Mutating an antibody Fv against a Rokubacteria SAF domain-containing protein

The target was a SAF domain-containing protein, or possibly one domain of it, from unclassified Candidatus Rokubacteria. Its site comprised a helix near the C-terminus, the following loop and strand, and neighbouring residues.

Target sequence: MAAVLHLLKGADVSLPLTVIAQEVRAGDDVTVALLPGAPTPAALPAGVLVRRVGADLSCGQLLDLVFAADRVVTW

Starting Fv: VH: EVQLVQSGAEVKKPGASVKVSCKASGYTITSYPMHWVRQAPGQGLEWIGGINISLGLTIYRRKFQGRVTMTADTSTSTVYMELSSLRSEDTAVYYCARTRFYALAYWGQGTLVTVSS VL: DVQVTQSPSSLSASVGDRVTITCRSSQSLVYYNYNHFLSWYLHKPGKAPQLLIYETSNRASGVPDRFSGSGSGTDFTLTISSLQPEDFATYYCMQSLRLPYTFGQGTKVEIK

Structure prediction before any mutation:
Amino acid sequence: MAAVLHLLKGADVSLPLTVIAQEVRAGDDVTVALLPGAPTPAALPAGVLVRRVGADLSCGQLLDLVFAADRVVTW
Amino acid sequence: EVQLVQSGAEVKKPGASVKVSCKASGYTITSYPMHWVRQAPGQGLEWIGGINISLGLTIYRRKFQGRVTMTADTSTSTVYMELSSLRSEDTAVYYCARTRFYALAYWGQGTLVTVSS
Amino acid sequence: DVQVTQSPSSLSASVGDRVTITCRSSQSLVYYNYNHFLSWYLHKPGKAPQLLIYETSNRASGVPDRFSGSGSGTDFTLTISSLQPEDFATYYCMQSLRLPYTFGQGTKVEIK
Repeated sequence: MAAVLHLLKGADVSLPLTVIAQEVRAGDDVTVALLPGAPTPAALPAGVLVRRVGADLSCGQLLDLVFAADRVVTW
Repeated sequence: EVQLVQSGAEVKKPGASVKVSCKASGYTITSYPMHWVRQAPGQGLEWIGGINISLGLTIYRRKFQGRVTMTADTSTSTVYMELSSLRSEDTAVYYCARTRFYALAYWGQGTLVTVSS
Repeated sequence: DVQVTQSPSSLSASVGDRVTITCRSSQSLVYYNYNHFLSWYLHKPGKAPQLLIYETSNRASGVPDRFSGSGSGTDFTLTISSLQPEDFATYYCMQSLRLPYTFGQGTKVEIK
């Protein structure tokens, strides 16, 4: 189990969604931060916290998560 | 198994700089932030700053801003903390530490830095 | 900056005693209904700090069940249900909700 932060900026989310689904099944604490311009993914697993940078999540709050998480994955 | 092995003790004069290394094994240092914490004699623990290698980000506690630099060498899996313009109050044990579950779970053994005239 | 304050600063206790240490944060540490950002450490001279409790109440791997953490928001407690000889050390809480990370001033637990 781990605390994982995913940073999404692009529209192609097939690989990120696969990885996130595996992490959720493993019991990981998963947060997705949508970078400016990123579309909202259509099919995130239940229990994933989704936040849009610039709307739901300030740049300062994003920085807090970037340093506190176990892993940060960029897509 | 995650291990953090730090460089040996240092004795420095005021005004000098020190560069402490933290060699990581058991994980990929570009995937996880590294933090630095110190403890001066008779004092508590004090967070200094952190580095996120893959994002190219560093963050330093305000009191160290301008005197501390954190860098990494991915080919040797090593993170460095350099503290310049040393003062006697910088005498401390310096630790590198990595997060797990929003806490500092993995710690180096510590590096004593003594600043004396 | 978020400040965390421990109480007491020191205490004397005997083997077998129940020990309670408190940590108070200057700001709530709840993040979107998550209470993840308070951790507890044990520190002995000459050794690295050791994580005891993460996410307020979860014991780290290898930590005996006599250690427990509780609390939410601004008020947190570490309890040692029956103090053992190896538990004489200095204990710290730390908040990781906001940079810079901040530690309590420490609680030294000494043998009576």

All structures and binding effects here were predicted by computation, and none was measured. Numbering is sequential along each chain, and binder residues are labelled heavy or light. Each mutant was built on the template, meaning the best design so far.

1. Heavy G50V replaced a CDR-H2 glycine that only grazed target Phe67. Against the template, its predicted binding was judged worse, so glycine stayed. No reliable pose emerged, but a branched side chain may not have fitted beside that ring.

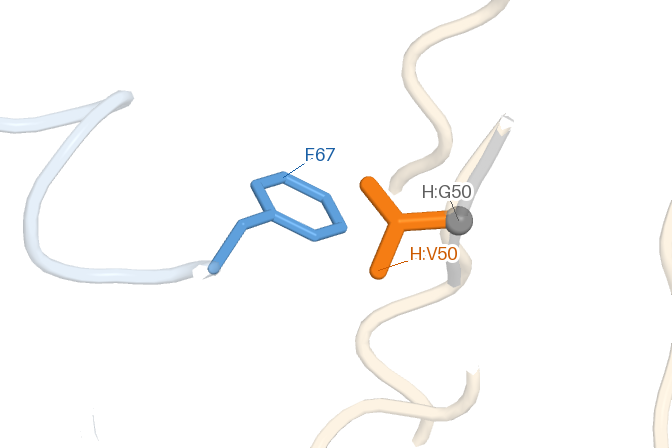
Heavy G50V laid onto the earlier pose near target Phe67, with the old residue gray, the new one orange and the target blue. Here and below, any dashes link polar atoms that lie close in one sampled model; some don't hold up in repeat predictions, and the text doesn't count them.

2. Light Y32A and light Y101Q came together. Light Tyr32 had rested against target Arg51 and hydrogen-bonded to the Asp56 backbone, while light Tyr101 had bonded to the backbones of target Phe67 and Ala68 and packed against the latter. The pair produced tighter predicted binding and became the template. The alanine met target Leu49, and the glutamine just brushed target Phe67 and Ala68. Removing bulky rings may have eased the fit, though neither mutation could be credited individually.

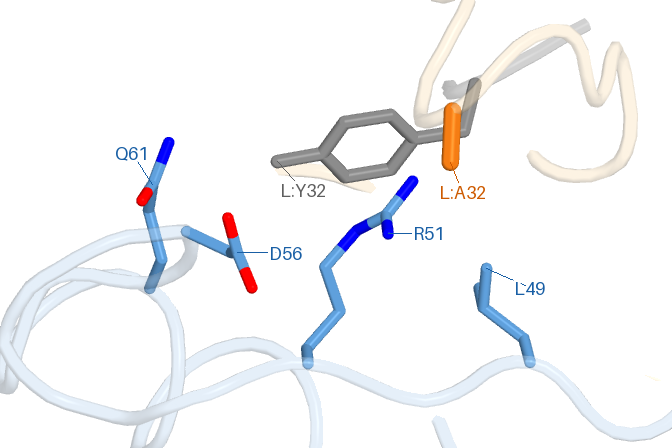
Light Y32A with target Leu49, Arg51, Asp56 and Gln61.

3. Heavy T99R changed a CDR-H3 threonine that hydrogen-bonded to the backbone of target Ala69. Afterwards, the binder was predicted to hold on far more tightly, and the mutation was kept. Arginine bonded to the target Phe67 backbone and lay against Ala68 and Asp70, while light Gln101 also gained a bond to that backbone. The arginine's reach and positive charge probably suited the carbonyls at the helix end and the nearby aspartate.

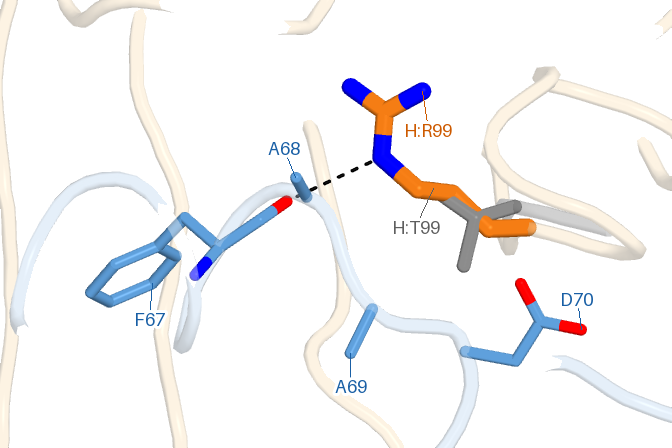
Heavy T99R with target Phe67, Ala68, Ala69 and Asp70.

4. Heavy H35M was paired with heavy R100N. The CDR-H1 histidine had touched target Phe67 and hydrogen-bonded to its backbone, and the CDR-H3 arginine had bonded to the backbone of target Met1. Computed binding was far worse than the template's, and both were dropped. Methionine still touched target Phe67, but asparagine hardly reached the target. Losing the two hydrogen bonds was a plausible cause, with each one's share unknown.

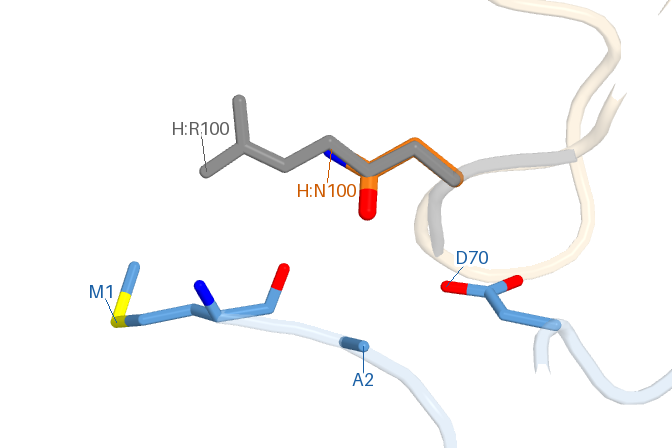
Heavy R100N with target Met1, Ala2 and Asp70.

5. Heavy Y102V shrank a CDR-H3 residue that lay across target Ala3, Asp29, Ala68 and Ala69. It produced much weaker predicted binding and was discarded. Valine kept only the main-chain hydrogen bond to target Asp70, and its loop neighbours lost contacts with target Met1 and Ala2. It was probably too short to span this patch.

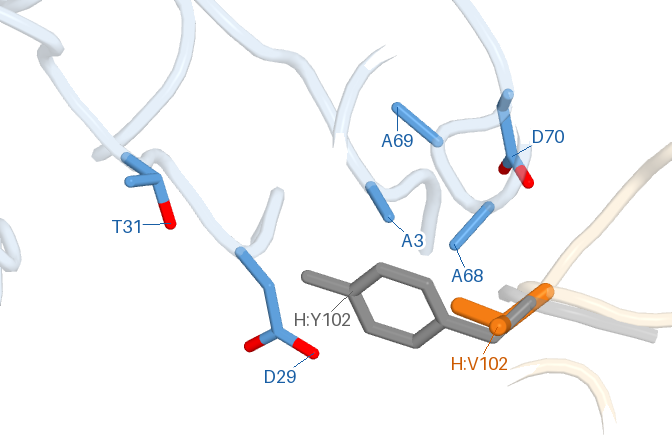
Heavy Y102V with target Ala3, Asp29, Ala68, Ala69 and Asp70.

6. Heavy Y102F removed just the hydroxyl from the tyrosine covering that patch. The binder was expected to hold on more loosely than the template, so tyrosine remained. Phenylalanine preserved the packing and the main-chain bond, and heavy Tyr32 gained a hydrogen bond to target Arg71. The hydroxyl apparently mattered, although these contacts did not show why.

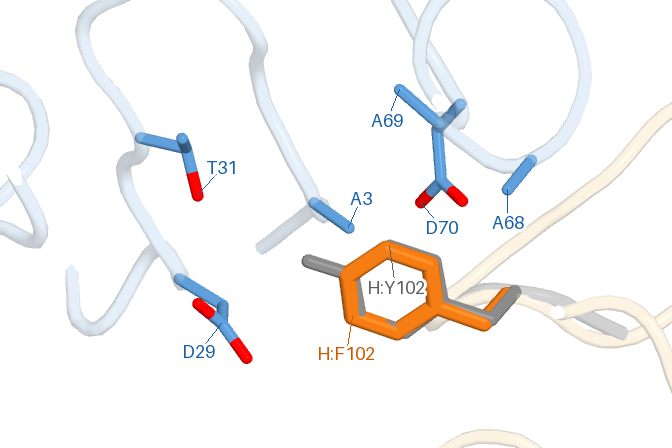
Heavy Y102F with target Ala3, Asp29, Ala68, Ala69 and Asp70.

7. Heavy P33Y replaced a CDR-H1 proline that sat against target Phe67. Compared with the template, its predicted binding was judged far worse, and proline was retained. The complex could not be modelled with confidence. Tyrosine may have crowded the target, or the loop may have needed proline's rigidity.

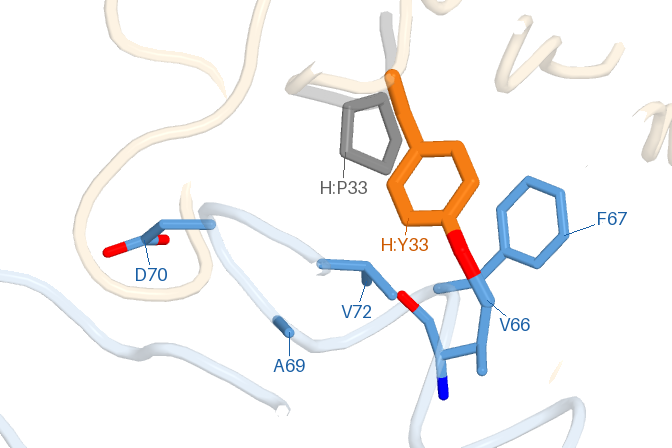
Heavy P33Y with target Val66, Phe67, Ala69, Asp70 and Val72.

8. Heavy N52L altered a CDR-H2 asparagine that also touched target Phe67. It gave tighter modelled binding and joined the template. Leucine reached both target Phe67 and Val72, probably matching those nonpolar side chains better than an amide had. Elsewhere, heavy Leu55 lost contact with target Leu7 and Val66, and light Tyr31 traded contact with target Leu57 for a hydrogen bond to target Arg51.

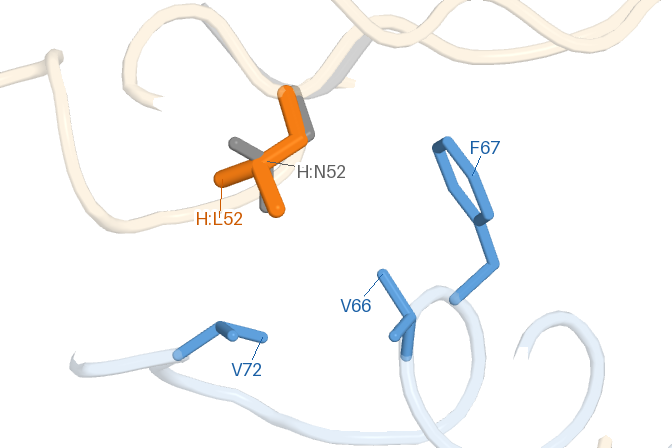
Heavy N52L with target Val66, Phe67 and Val72.

9. Heavy I59Y exchanged another CDR-H2 contact with target Phe67. The binder was predicted to hold on about as tightly as the template, which stayed unchanged. Tyrosine leaned on the same residue, suggesting that there was room for a ring here but little to gain from one.

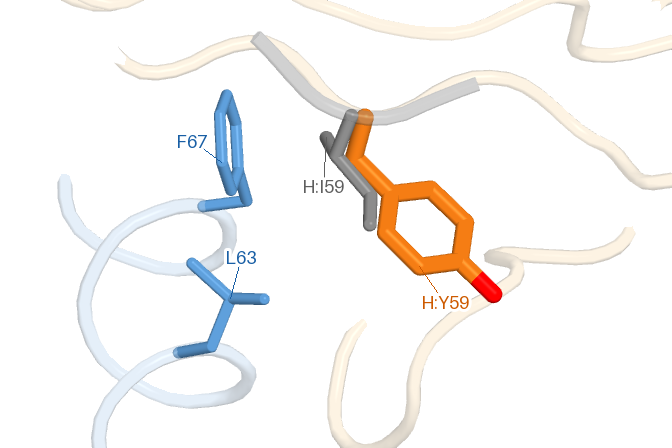
Heavy I59Y with target Leu63 and Phe67.

10. Heavy Y102V was combined with light R98N. By now heavy Tyr102 hydrogen-bonded to target Asp29 besides covering its patch, and light Arg98 in CDR-L3 formed a salt bridge with target Asp64. Predicted binding came out worse than the template's, and neither was kept. Valine retained only target Ala68 and the main-chain bond to Asp70, while asparagine hydrogen-bonded to target Asp64. The missing ring probably hurt again. Because the template had changed, the milder loss than in mutant 5 did not show that light R98N helped.

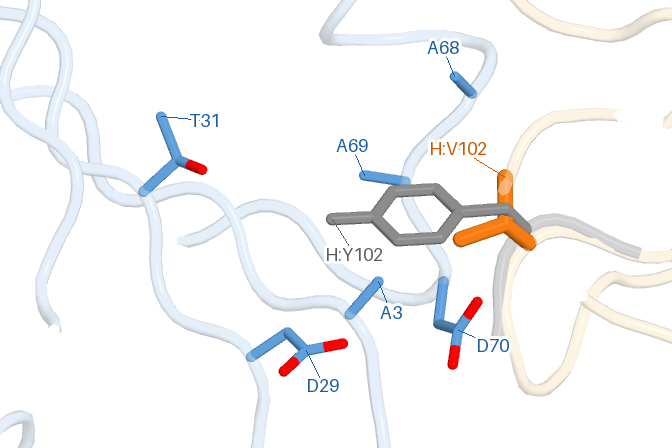
Heavy Y102V in the double mutant, with target Ala3, Asp29, Ala68, Ala69 and Asp70.

11. Heavy F101T removed a CDR-H3 ring that rested on target Met1 and Ala2. It left computed binding essentially unaltered and was not adopted. Threonine kept the main-chain hydrogen bond to target Asp70, suggesting that the ring was dispensable. Heavy Tyr102 lost its bond to target Asp29, while light Phe37 gained a possibly compensating contact with target Ala68.

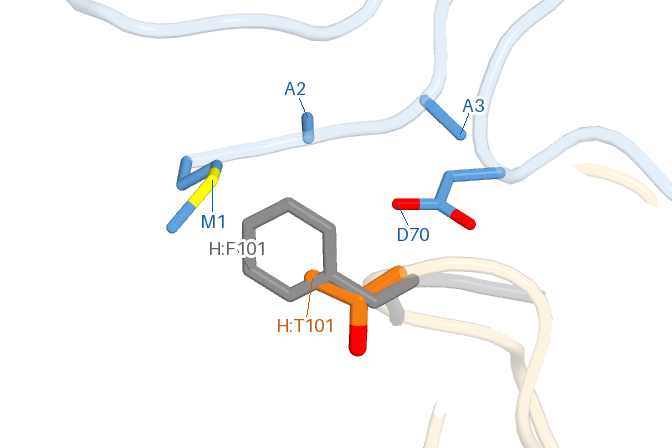
Heavy F101T with target Met1, Ala2, Ala3 and Asp70.

12. Heavy L57M replaced a CDR-H2 leucine lying against target Leu63 and Phe67. The binder's expected hold was about as tight as before, so leucine stayed. Methionine contacted only target Phe67, which was apparently enough for a similarly hydrophobic side chain.

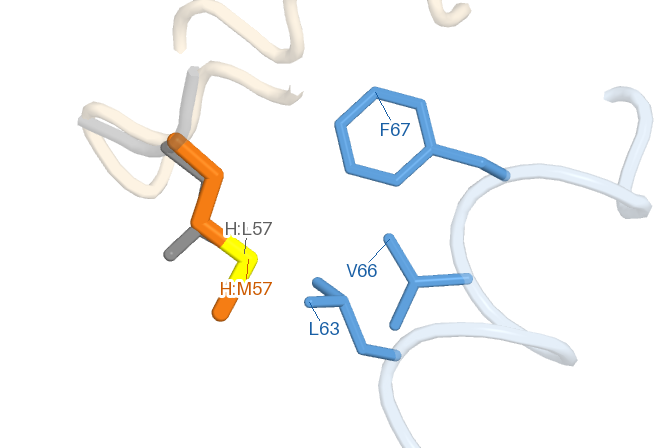
Heavy L57M with target Leu63, Val66 and Phe67.

13. Heavy S54T added a methyl group to a CDR-H2 serine that skimmed target Val72. Its predicted binding was judged equivalent, and the template stood. Threonine made equally slight contact, so the position was probably too peripheral for this small change to matter.

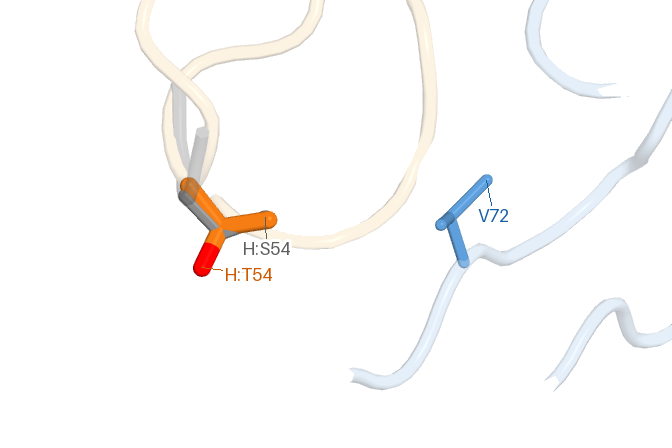
Heavy S54T with target Val72.

14. Light Y31W accompanied light L99N. The CDR-L1 tyrosine had touched target Leu49 and Leu65 and hydrogen-bonded to Arg51, and the CDR-L3 leucine had lain against target Leu63, Asp64 and Phe67. Together they left predicted binding about the same and were not carried forward. Tryptophan packed against all of tyrosine's partners. Asparagine kept the main-chain bond to target Asp64 and swapped its packing for hydrogen bonds to that residue and the target Leu63 backbone. Each may have been tolerated, or their effects may have cancelled.

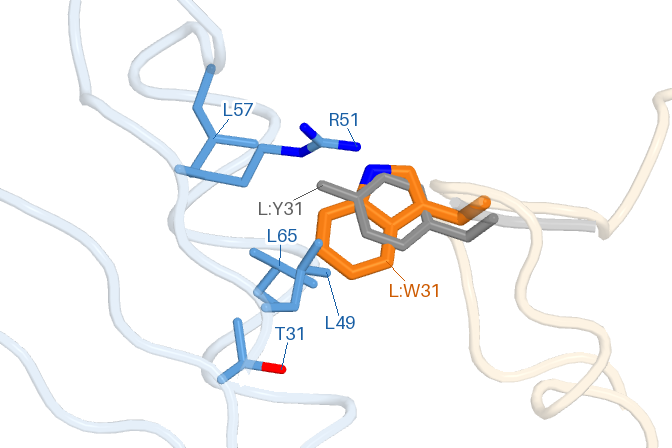
Light Y31W with target Thr31, Leu49, Arg51, Leu57 and Leu65.

15. Light L97Y changed a CDR-L3 leucine that scarcely reached target Asp64. The binder was predicted to hold on about as tightly as the template, which was retained. Tyrosine also made little contact, which probably explained the result, although light Phe37 gained contact with target Ala68.

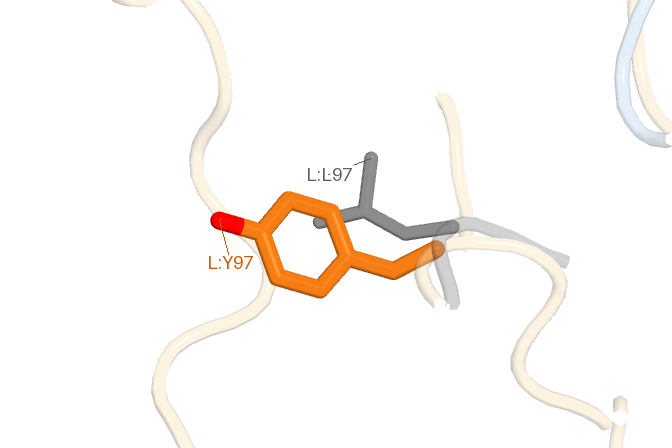
Light L97Y, with no target residue close enough to be drawn.

The best design was mutant 8, carrying light Y32A, light Y101Q, heavy T99R and heavy N52L. Its interface was modelled confidently, and its predicted binding was far better than the starting Fv's.

Final Fv: VH: EVQLVQSGAEVKKPGASVKVSCKASGYTITSYPMHWVRQAPGQGLEWIGGILISLGLTIYRRKFQGRVTMTADTSTSTVYMELSSLRSEDTAVYYCARRRFYALAYWGQGTLVTVSS VL: DVQVTQSPSSLSASVGDRVTITCRSSQSLVYANYNHFLSWYLHKPGKAPQLLIYETSNRASGVPDRFSGSGSGTDFTLTISSLQPEDFATYYCMQSLRLPQTFGQGTKVEIK

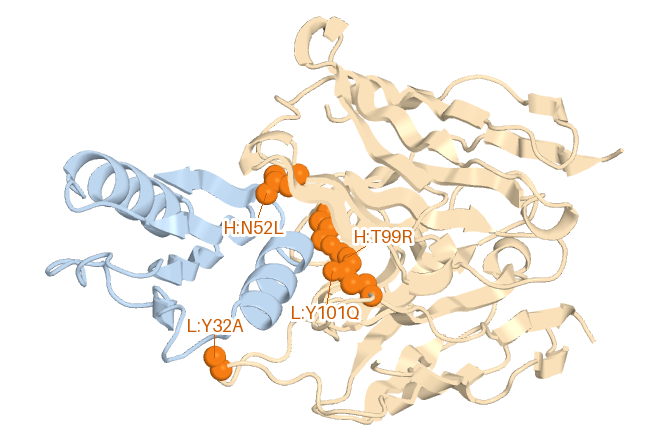
The final complex, with the target pale blue, the binder pale orange and side chains that differ from the start as orange spheres.

Overall, the predictions favored a close, largely nonpolar surround for target Phe67, formed by heavy Pro33, Leu52, Leu57 and Ile59, with heavy Leu52 also reaching target Val72. They favored hydrogen-bond donors at the end of the target helix, most clearly the long, positive heavy Arg99, and tyrosine at heavy position 102 over target Ala3, Asp29, Ala68 and Ala69. Keeping heavy His35 and Arg100, and introducing the smaller light Ala32 and Gln101, were each supported only as pairs.

The changes to avoid, by these predictions, were added bulk at heavy Gly50 or Pro33 and trimming heavy Tyr102, even by its hydroxyl. The substitutions tried at heavy positions 54, 57, 59 and 101, light position 97, and light positions 31 and 99 together were tolerated but brought no predicted gain.